Sequential redesign of a two-helix interface on S-adenosylmethionine decarboxylase

The target was S-adenosylmethionine decarboxylase from Bacillus, an enzyme of polyamine synthesis; the chain used may be one domain of it. The binder was a 75-residue minibinder. All structures and binding outcomes below were computed from predicted interfaces, and none has been measured.

Target sequence: MRRKIIQEVLEKQNDSFYIKHVLGDLSGVFFENMTDINNLESIIKIGINRTQAHCISIQFERVSQNGTVLIAILKEGRVTLHSYPEQNLLCLDVLSYKKSCNPKLIINTIVAILQPDQVRIREVNRGDYN

Starting design: NYIERFIKGLVQLSIDFQEEYPEGNPEIDENYYEVRKIVYEIVKSNDKLDEELKEKYLKILEELKKEIEERLRRQ

The starting design laid two helices against the target. On helix 1, Y2 rested on the target's F30, and R5 paired with D117 and hydrogen-bonded to the backbone of Q115. F6 lay against M34, L114 and Q115, and L13 against A112 and I113. Further along, D16 and E20 formed salt bridges with R50, while F17 covered I46 and R50. The loop residue Y21 hydrogen-bonded to the backbone of N49 and R50. On helix 2, E27 and I28 met N49, N31 hydrogen-bonded to S42, and Y32 covered I46. I38, V39 and I42 closed the far end around N33, M34 and N39. This design was the first template, and each candidate was compared with the template of the moment.

1. The first candidate combined three swaps, Y2L and F6I on helix 1 and E27P on helix 2. It was predicted to bind far more weakly, and the template was kept. Y2 had covered F30, F6 had covered M34, L114 and Q115, and E27 had touched N49; the new model gave no reliable placement for their replacements. The smaller isoleucine probably filled the greasy patch at M34 and L114 less well than phenylalanine, but the three effects cannot be separated.

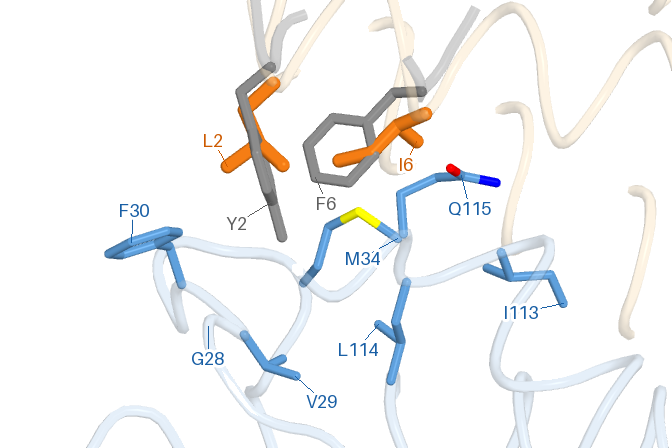
Close-up of Y2L and F6I near the target's F30, M34, L114 and Q115, with the old side chains in gray, the new ones in orange and the target's residues in blue. The close-ups each come from a single predicted structure, whose polar contacts are dashed; the discussion ignores those that don't recur across predictions.

2. The next candidate carried a single swap, Q18L on helix 1. Predicted binding was essentially unchanged, and the template stayed. Neither the glutamine nor the leucine made a lasting contact with the target, which fits the flat result, although the binder's modelled pose did change.

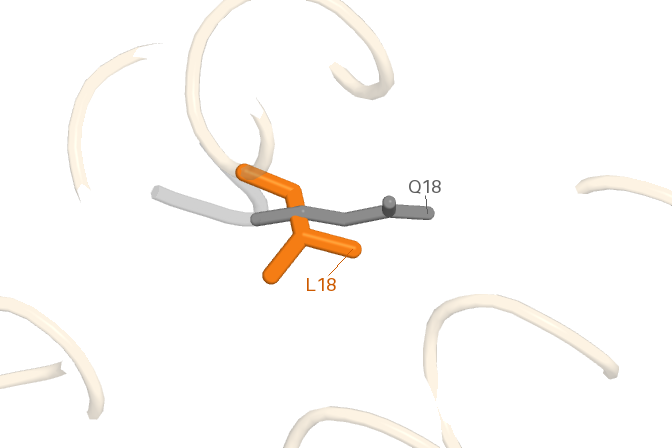
Close-up of Q18L, with no target residue close enough to be drawn.

3. Three swaps came together here: L13I and F17K on helix 1, and E27P on helix 2. The candidate heavily underperformed the template in silico and was dropped. L13 had sat on A112 and I113, F17 on I46 and R50, and E27 on N49, but no trustworthy interface was predicted for the new trio. F17K probably hurt by placing a positive charge near the positive R50, though no swap was tested alone.

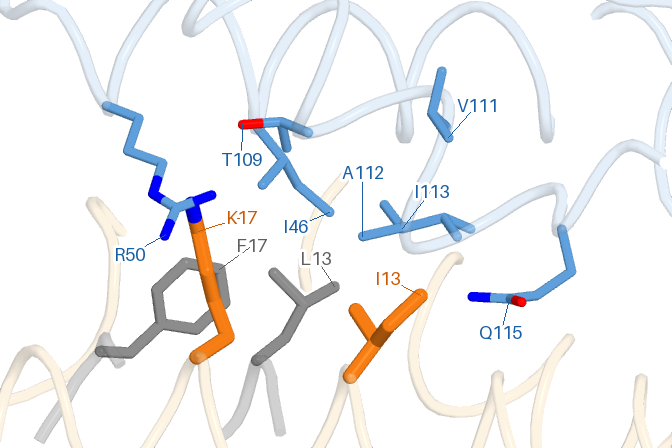
Close-up of L13I and F17K laid onto the earlier design's pose, near the target's I46, R50, A112 and I113.

4. This candidate changed three acidic residues, with E20K on helix 1 and E27D and E34K on helix 2. The modelled interaction became much weaker, so the template remained. E20 had formed a salt bridge with R50, E27 had rested on N49, and E34 had only grazed S42. The new interface could not be modelled with confidence. A lysine at position 20 would be expected to repel R50 where glutamate had attracted it, but the share of each swap is unknown.

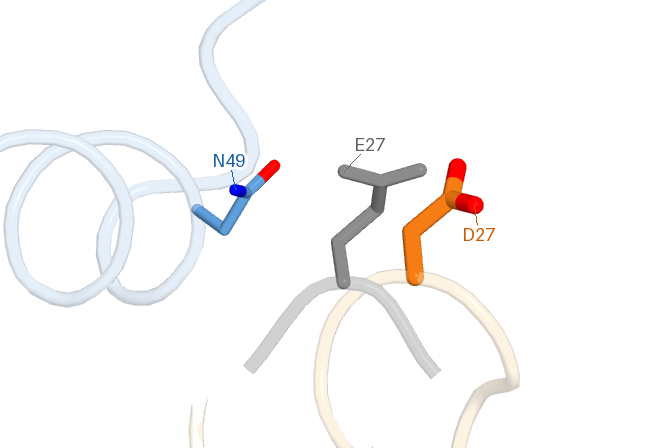
Close-up of E27D laid onto the earlier design's pose, beside the target's N49.

5. Next came one swap near the start of helix 1, Y2R. It gave a predicted gain in binding, and the candidate became the new template. Y2 had lain on F30; R2 instead formed a salt bridge with D117, hydrogen-bonded to the backbone of G28 and Q115, and lay against F31. The gain probably came from setting a positive charge opposite the negative D117. On helix 2, I42 moved from N33 to E32.

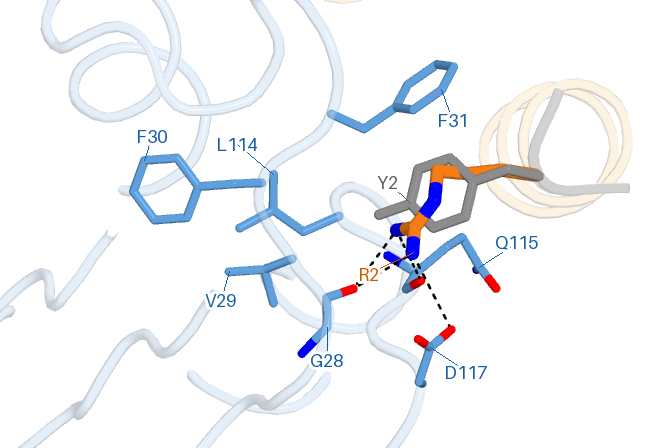
Close-up of Y2R near the target's G28, F30, F31, Q115 and D117.

6. On this R2 template, the next candidate made one swap on helix 2, Y32F, which removes only a hydroxyl group. Predicted binding was far weaker, and the swap was not carried forward. Both rings covered I46, and V35 even gained contact with S42 and I43. Elsewhere, R2 lost its hydrogen bond to the backbone of Q115, F6 moved from Q115 to I113, and L13 left A112. These modest shifts do not clearly explain so large a drop.

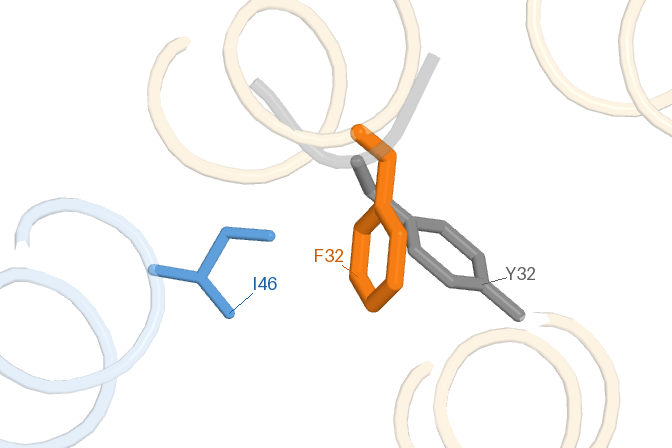
Close-up of Y32F beside the target's I46.

7. Three swaps followed, R5L and E20R on helix 1 and I42A on helix 2. The candidate was predicted to bind much more weakly, leaving the template in place. R5 had paired with D117 and hydrogen-bonded to the backbone of Q115, E20 had paired with R50, and I42 had covered E32 and M34. No dependable pose emerged for the replacements. The loss of charge pairing at both D117 and R50 is a likely cause, though the swaps were never separated.

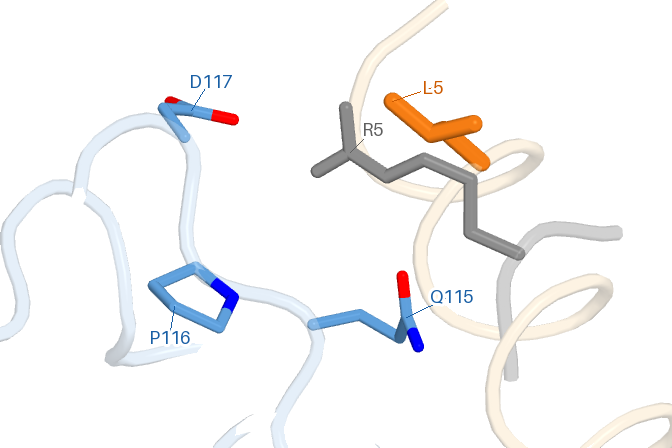
Close-up of R5L laid onto the earlier design's pose, near the target's Q115, P116 and D117.

8. A single swap on helix 1, F6S, was tried next. It brought a large predicted loss, and F6 was retained. The phenylalanine had covered F31, M34, L114 and Q115; the serine kept only F31 and added a hydrogen bond to the backbone of I113. R5 also lost its salt bridge with D117. A small polar side chain was probably a poor substitute for a large greasy one at this patch.

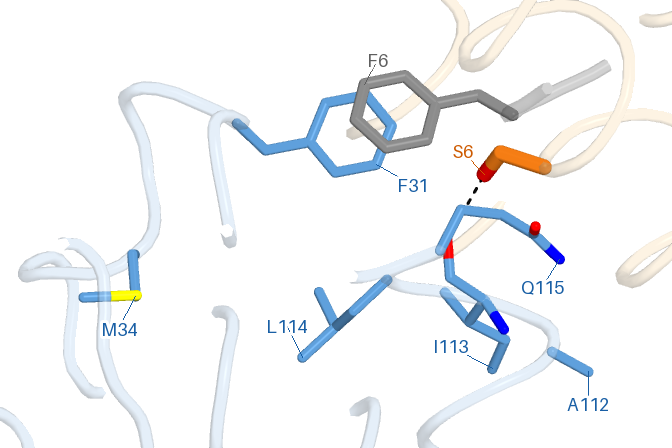
Close-up of F6S near the target's F31, M34, I113, L114 and Q115.

9. The following candidate changed the loop between the two helices with N25S. It fell far below the template in predicted binding and was set aside. N25 had only brushed N49, and S25 made no lasting contact. F6 lost M34, and I42 moved from E32 back to N33. Those changes are too small to account for the size of the loss.

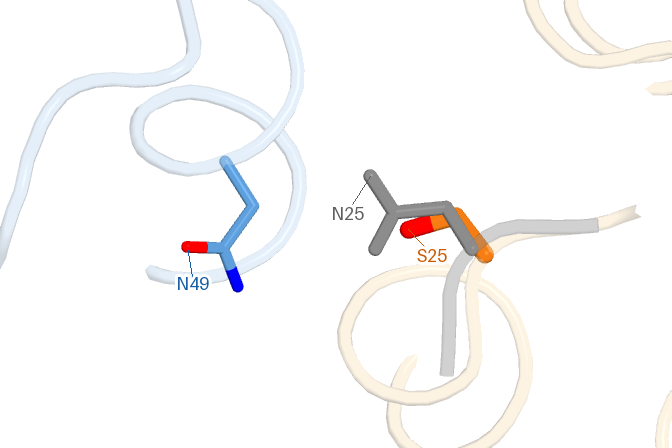
Close-up of N25S near the target's N49.

10. Helix 2 then received three swaps at once, N31G, Y32F and I42W. The modelled interaction was much weaker, and none was kept. N31 had hydrogen-bonded to S42 and covered K45 and I46, whereas G31 barely reached S42 and I46. F32 stayed on I46, and W42 spread over F30, E32 and N33. D16 lost its salt bridge with R50. Glycine has no side chain to replace the asparagine's contacts, which may have contributed, but the trio hides each swap's own effect.

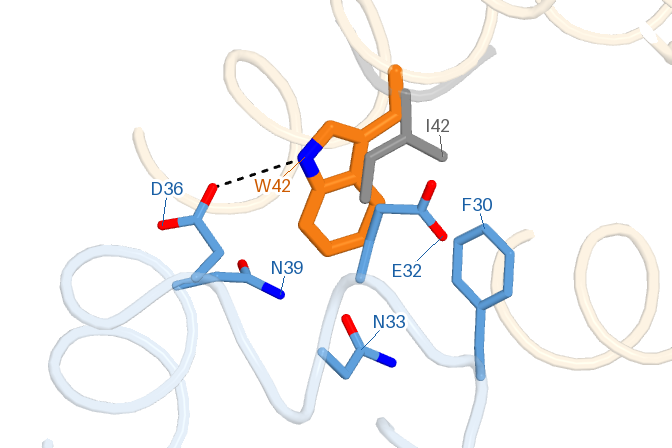
Close-up of I42W, with the old binder laid onto the new pose, near the target's F30, E32 and N33.

11. This candidate combined I7V on helix 1 with Y32F and I42W on helix 2. It outperformed the template in silico, and all three swaps were carried forward. Position 7 touched nothing on the target before or after. F32 kept I46, while W42 left E32 and M34 for F31, where I38 joined it. V35 gained I43 and I46, although R2 lost its backbone hydrogen bond to Q115. Aromatic packing of W42 on F31 may have helped, but the gain belongs to the set, since no single swap was isolated.

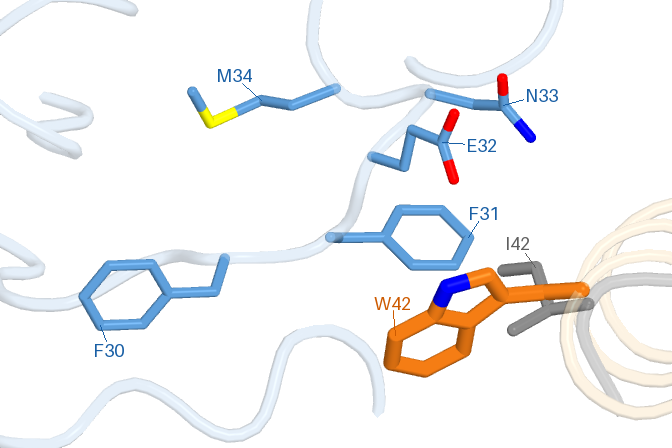
Close-up of I42W near the target's F30, F31, E32, N33 and M34.

12. On the new template, one swap was made in helix 2, E34P. Predicted binding held level, and the template was not replaced. E34 had merely skimmed S42, and P34 had no steady partner. F6 regained M34, while V35 lost I43. The result fits a position that contributed little to the interface.

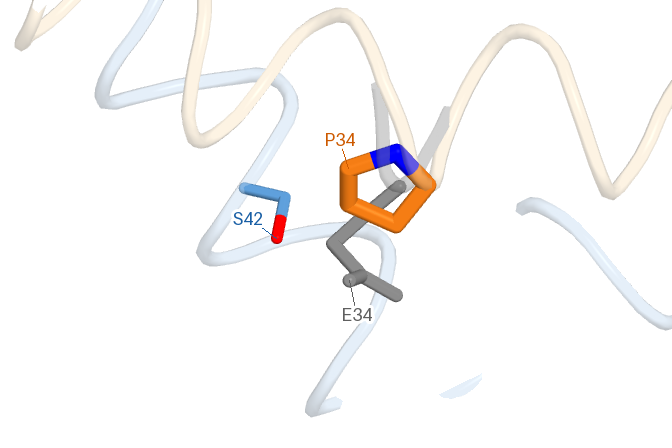
Close-up of E34P near the target's S42.

13. Helix 1 was changed next by a single swap, L13A. The candidate was predicted to bind far more weakly, so L13 stayed. Leucine had covered A112 and I113, which alanine scarcely reached. D16 also lost its salt bridge with R50, and I38 left F31. The shorter side chain probably left a greasy surface poorly filled.

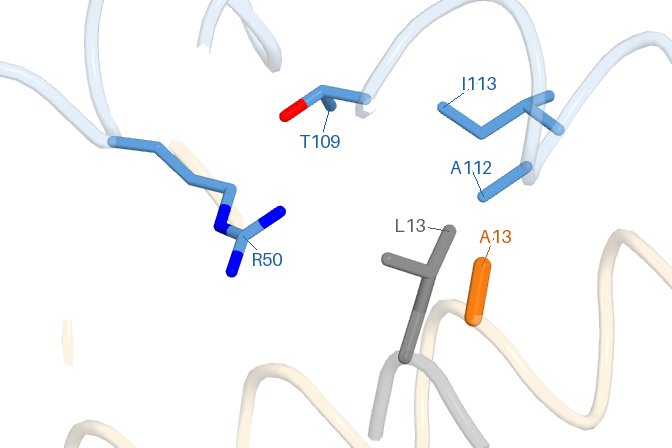
Close-up of L13A near the target's R50, T109, A112 and I113.

14. The next three swaps were scattered along the chain: I3L on helix 1, N31G on helix 2 and D50E in a later loop. Together they caused a severe predicted loss, and the template stood. Positions 3 and 50 had no lasting target contact before or after. N31, however, gave up its hydrogen bond to S42 and its cover of K45, leaving G31 grazing I46. The missing asparagine side chain is the likeliest cause, though this is not proven by a combined test.

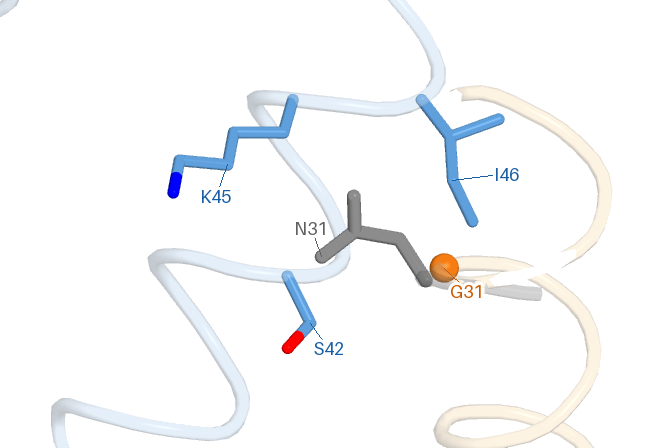
Close-up of N31G near the target's S42, K45 and I46.

15. Another set joined R2K on helix 1, Y21E in the loop and E27R on helix 2. Predicted binding was about equal to the template's, and no swap was adopted. K2 stayed on F30 but lost the modelled salt bridge with D117, and E21 lost the hydrogen bond to the backbone of R50. R27 still covered N49, and W42 gained F30. K2 kept the positive charge near D117, which may have limited the harm, though gains and losses could also have cancelled.

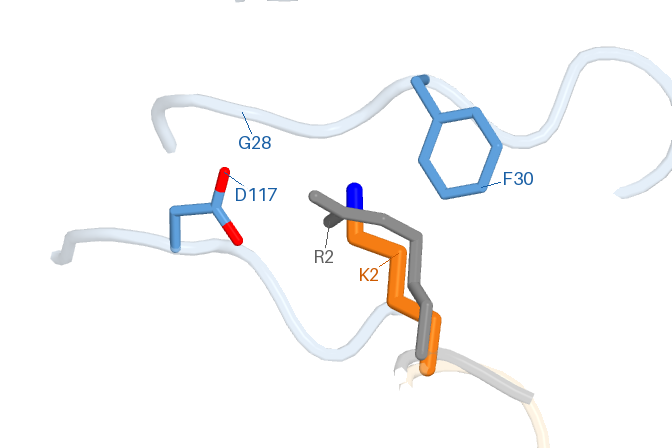
Close-up of R2K near the target's G28, F30 and D117.

16. The next candidate carried R2I and D16N on helix 1 and V39A on helix 2. Its predicted binding collapsed relative to the template, which was kept. R2 had paired with D117 and covered F30, D16 had paired with R50, and V39 had lightly met F31. The model offered no settled interface for the new residues. Removing two charges that faced opposite charges probably did damage, but the swaps were not separated.

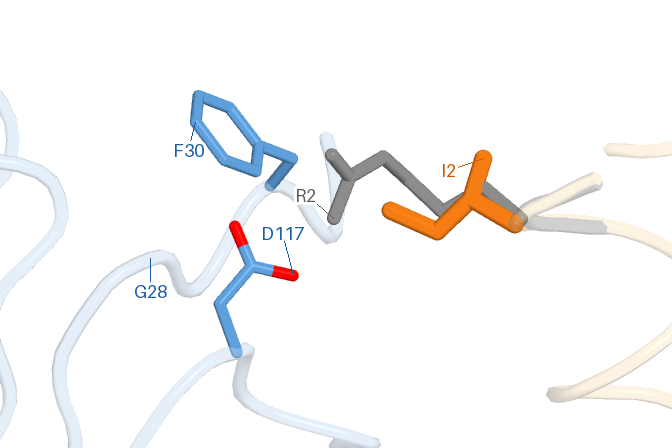
Close-up of R2I laid onto the earlier design's pose, near the target's G28, F30 and D117.

17. A single swap on helix 2, N31D, came next. It made no real difference to predicted binding, and N31 was retained. Aspartate kept the hydrogen bond to S42 and the cover of K45 and I46, and its negative charge added a salt bridge with K45. Meanwhile V35 lost I43 and W42 lost F31, which may have offset the new pairing.

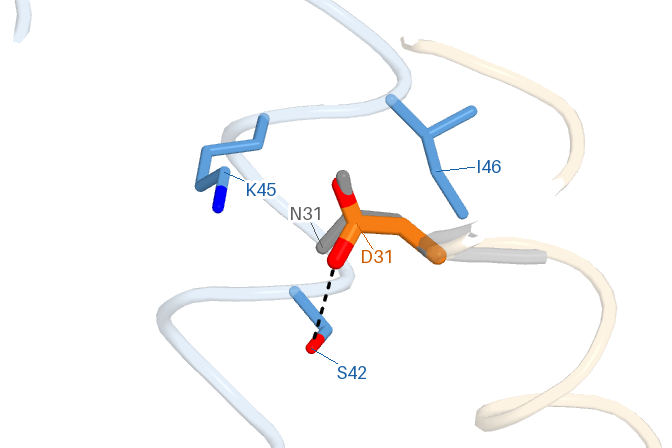
Close-up of N31D near the target's S42, K45 and I46.

18. Near the start of helix 2, E27T was then tested alone. The candidate was predicted to bind more weakly, a plain rather than drastic loss, and E27 stayed. Both residues rested on N49, so the listed contacts do not show the cause; threonine's shorter side chain may simply have covered less.

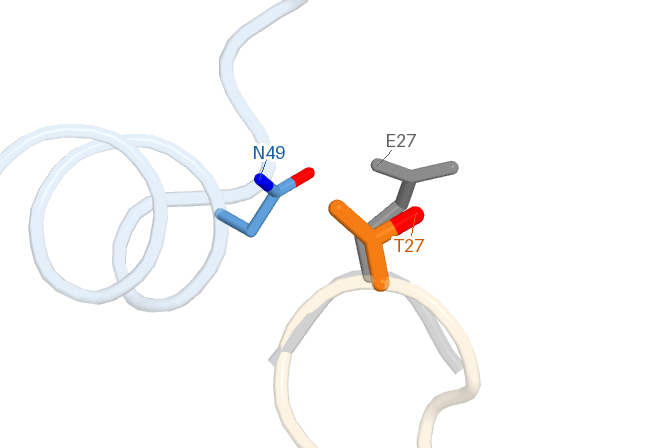
Close-up of E27T beside the target's N49.

19. The last candidate made one swap on helix 2, V35L. It was a much weaker binder in the model, and V35 was kept. Valine had fitted against S42, I43 and I46; leucine held I46 and reached I113, but lost S42 and I43. I38 and W42 both came away from F31. The bulkier side chain probably disturbed close packing there.

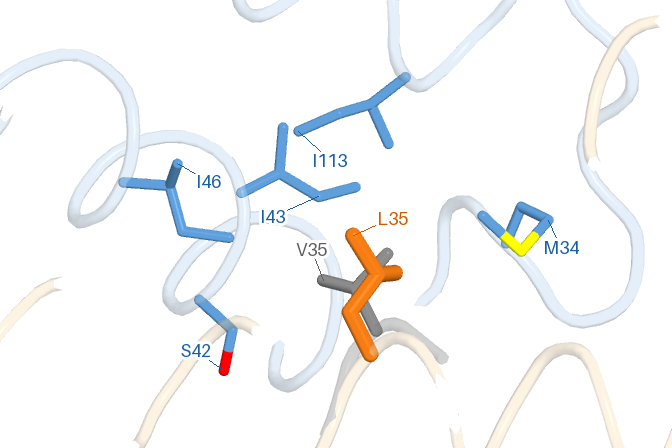
Close-up of V35L near the target's S42, I43, I46 and I113.

The best design was therefore the template set by the eleventh candidate. It differed from the start by Y2R, I7V, Y32F and I42W, and its predicted binding was far stronger.

Final design: NRIERFVKGLVQLSIDFQEEYPEGNPEIDENFYEVRKIVYEWVKSNDKLDEELKEKYLKILEELKKEIEERLRRQ

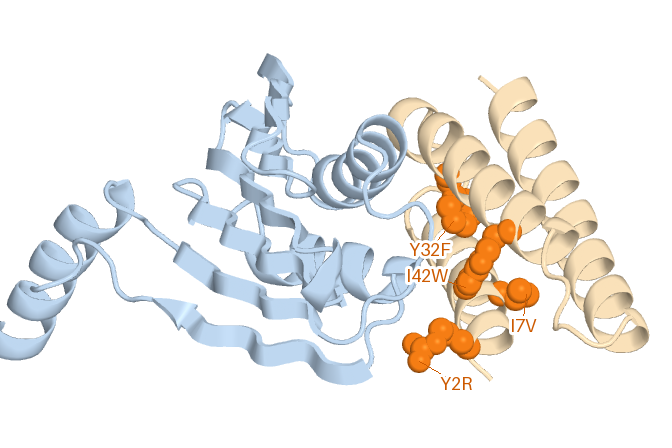
The whole final complex, with the target in pale blue, the binder in pale orange and the side chains that differ from the start as orange spheres.

Taken together, the predictions favored a binder that matched two charged spots on the target and filled the greasy surface between them. Near D117, they favored positive side chains: arginine at position 2 gave a gain by itself, and lysine was tolerated within a set. R5 served the same region, and its one replacement, by leucine, failed in company. Near R50, D16 and E20 supplied negative charge, and every set that removed either one failed, though neither was tested alone.

Between these spots, large greasy side chains were favored. F6 and L13 carried the contacts with L114, A112 and I113, and cutting either down alone was costly in the model. F17 covered I46, and a lysine there appeared only in a failed set. On helix 2, position 31 called for a side chain able to hydrogen-bond to S42: asparagine and aspartate scored alike, while glycine appeared only in failures. Position 35 favored the compact valine over leucine.

Some lessons remain conditional. Y32F lost when alone but was part of a winning set with I7V and I42W, so phenylalanine at 32 and tryptophan at 42 are best judged together. Positions 18 and 34 tolerated single swaps and offered little leverage, whereas N25 mattered in the model for reasons its contacts did not reveal. The predictions advise against positive charge facing R50, loss of positive charge near D117, and small or polar replacements in the greasy center.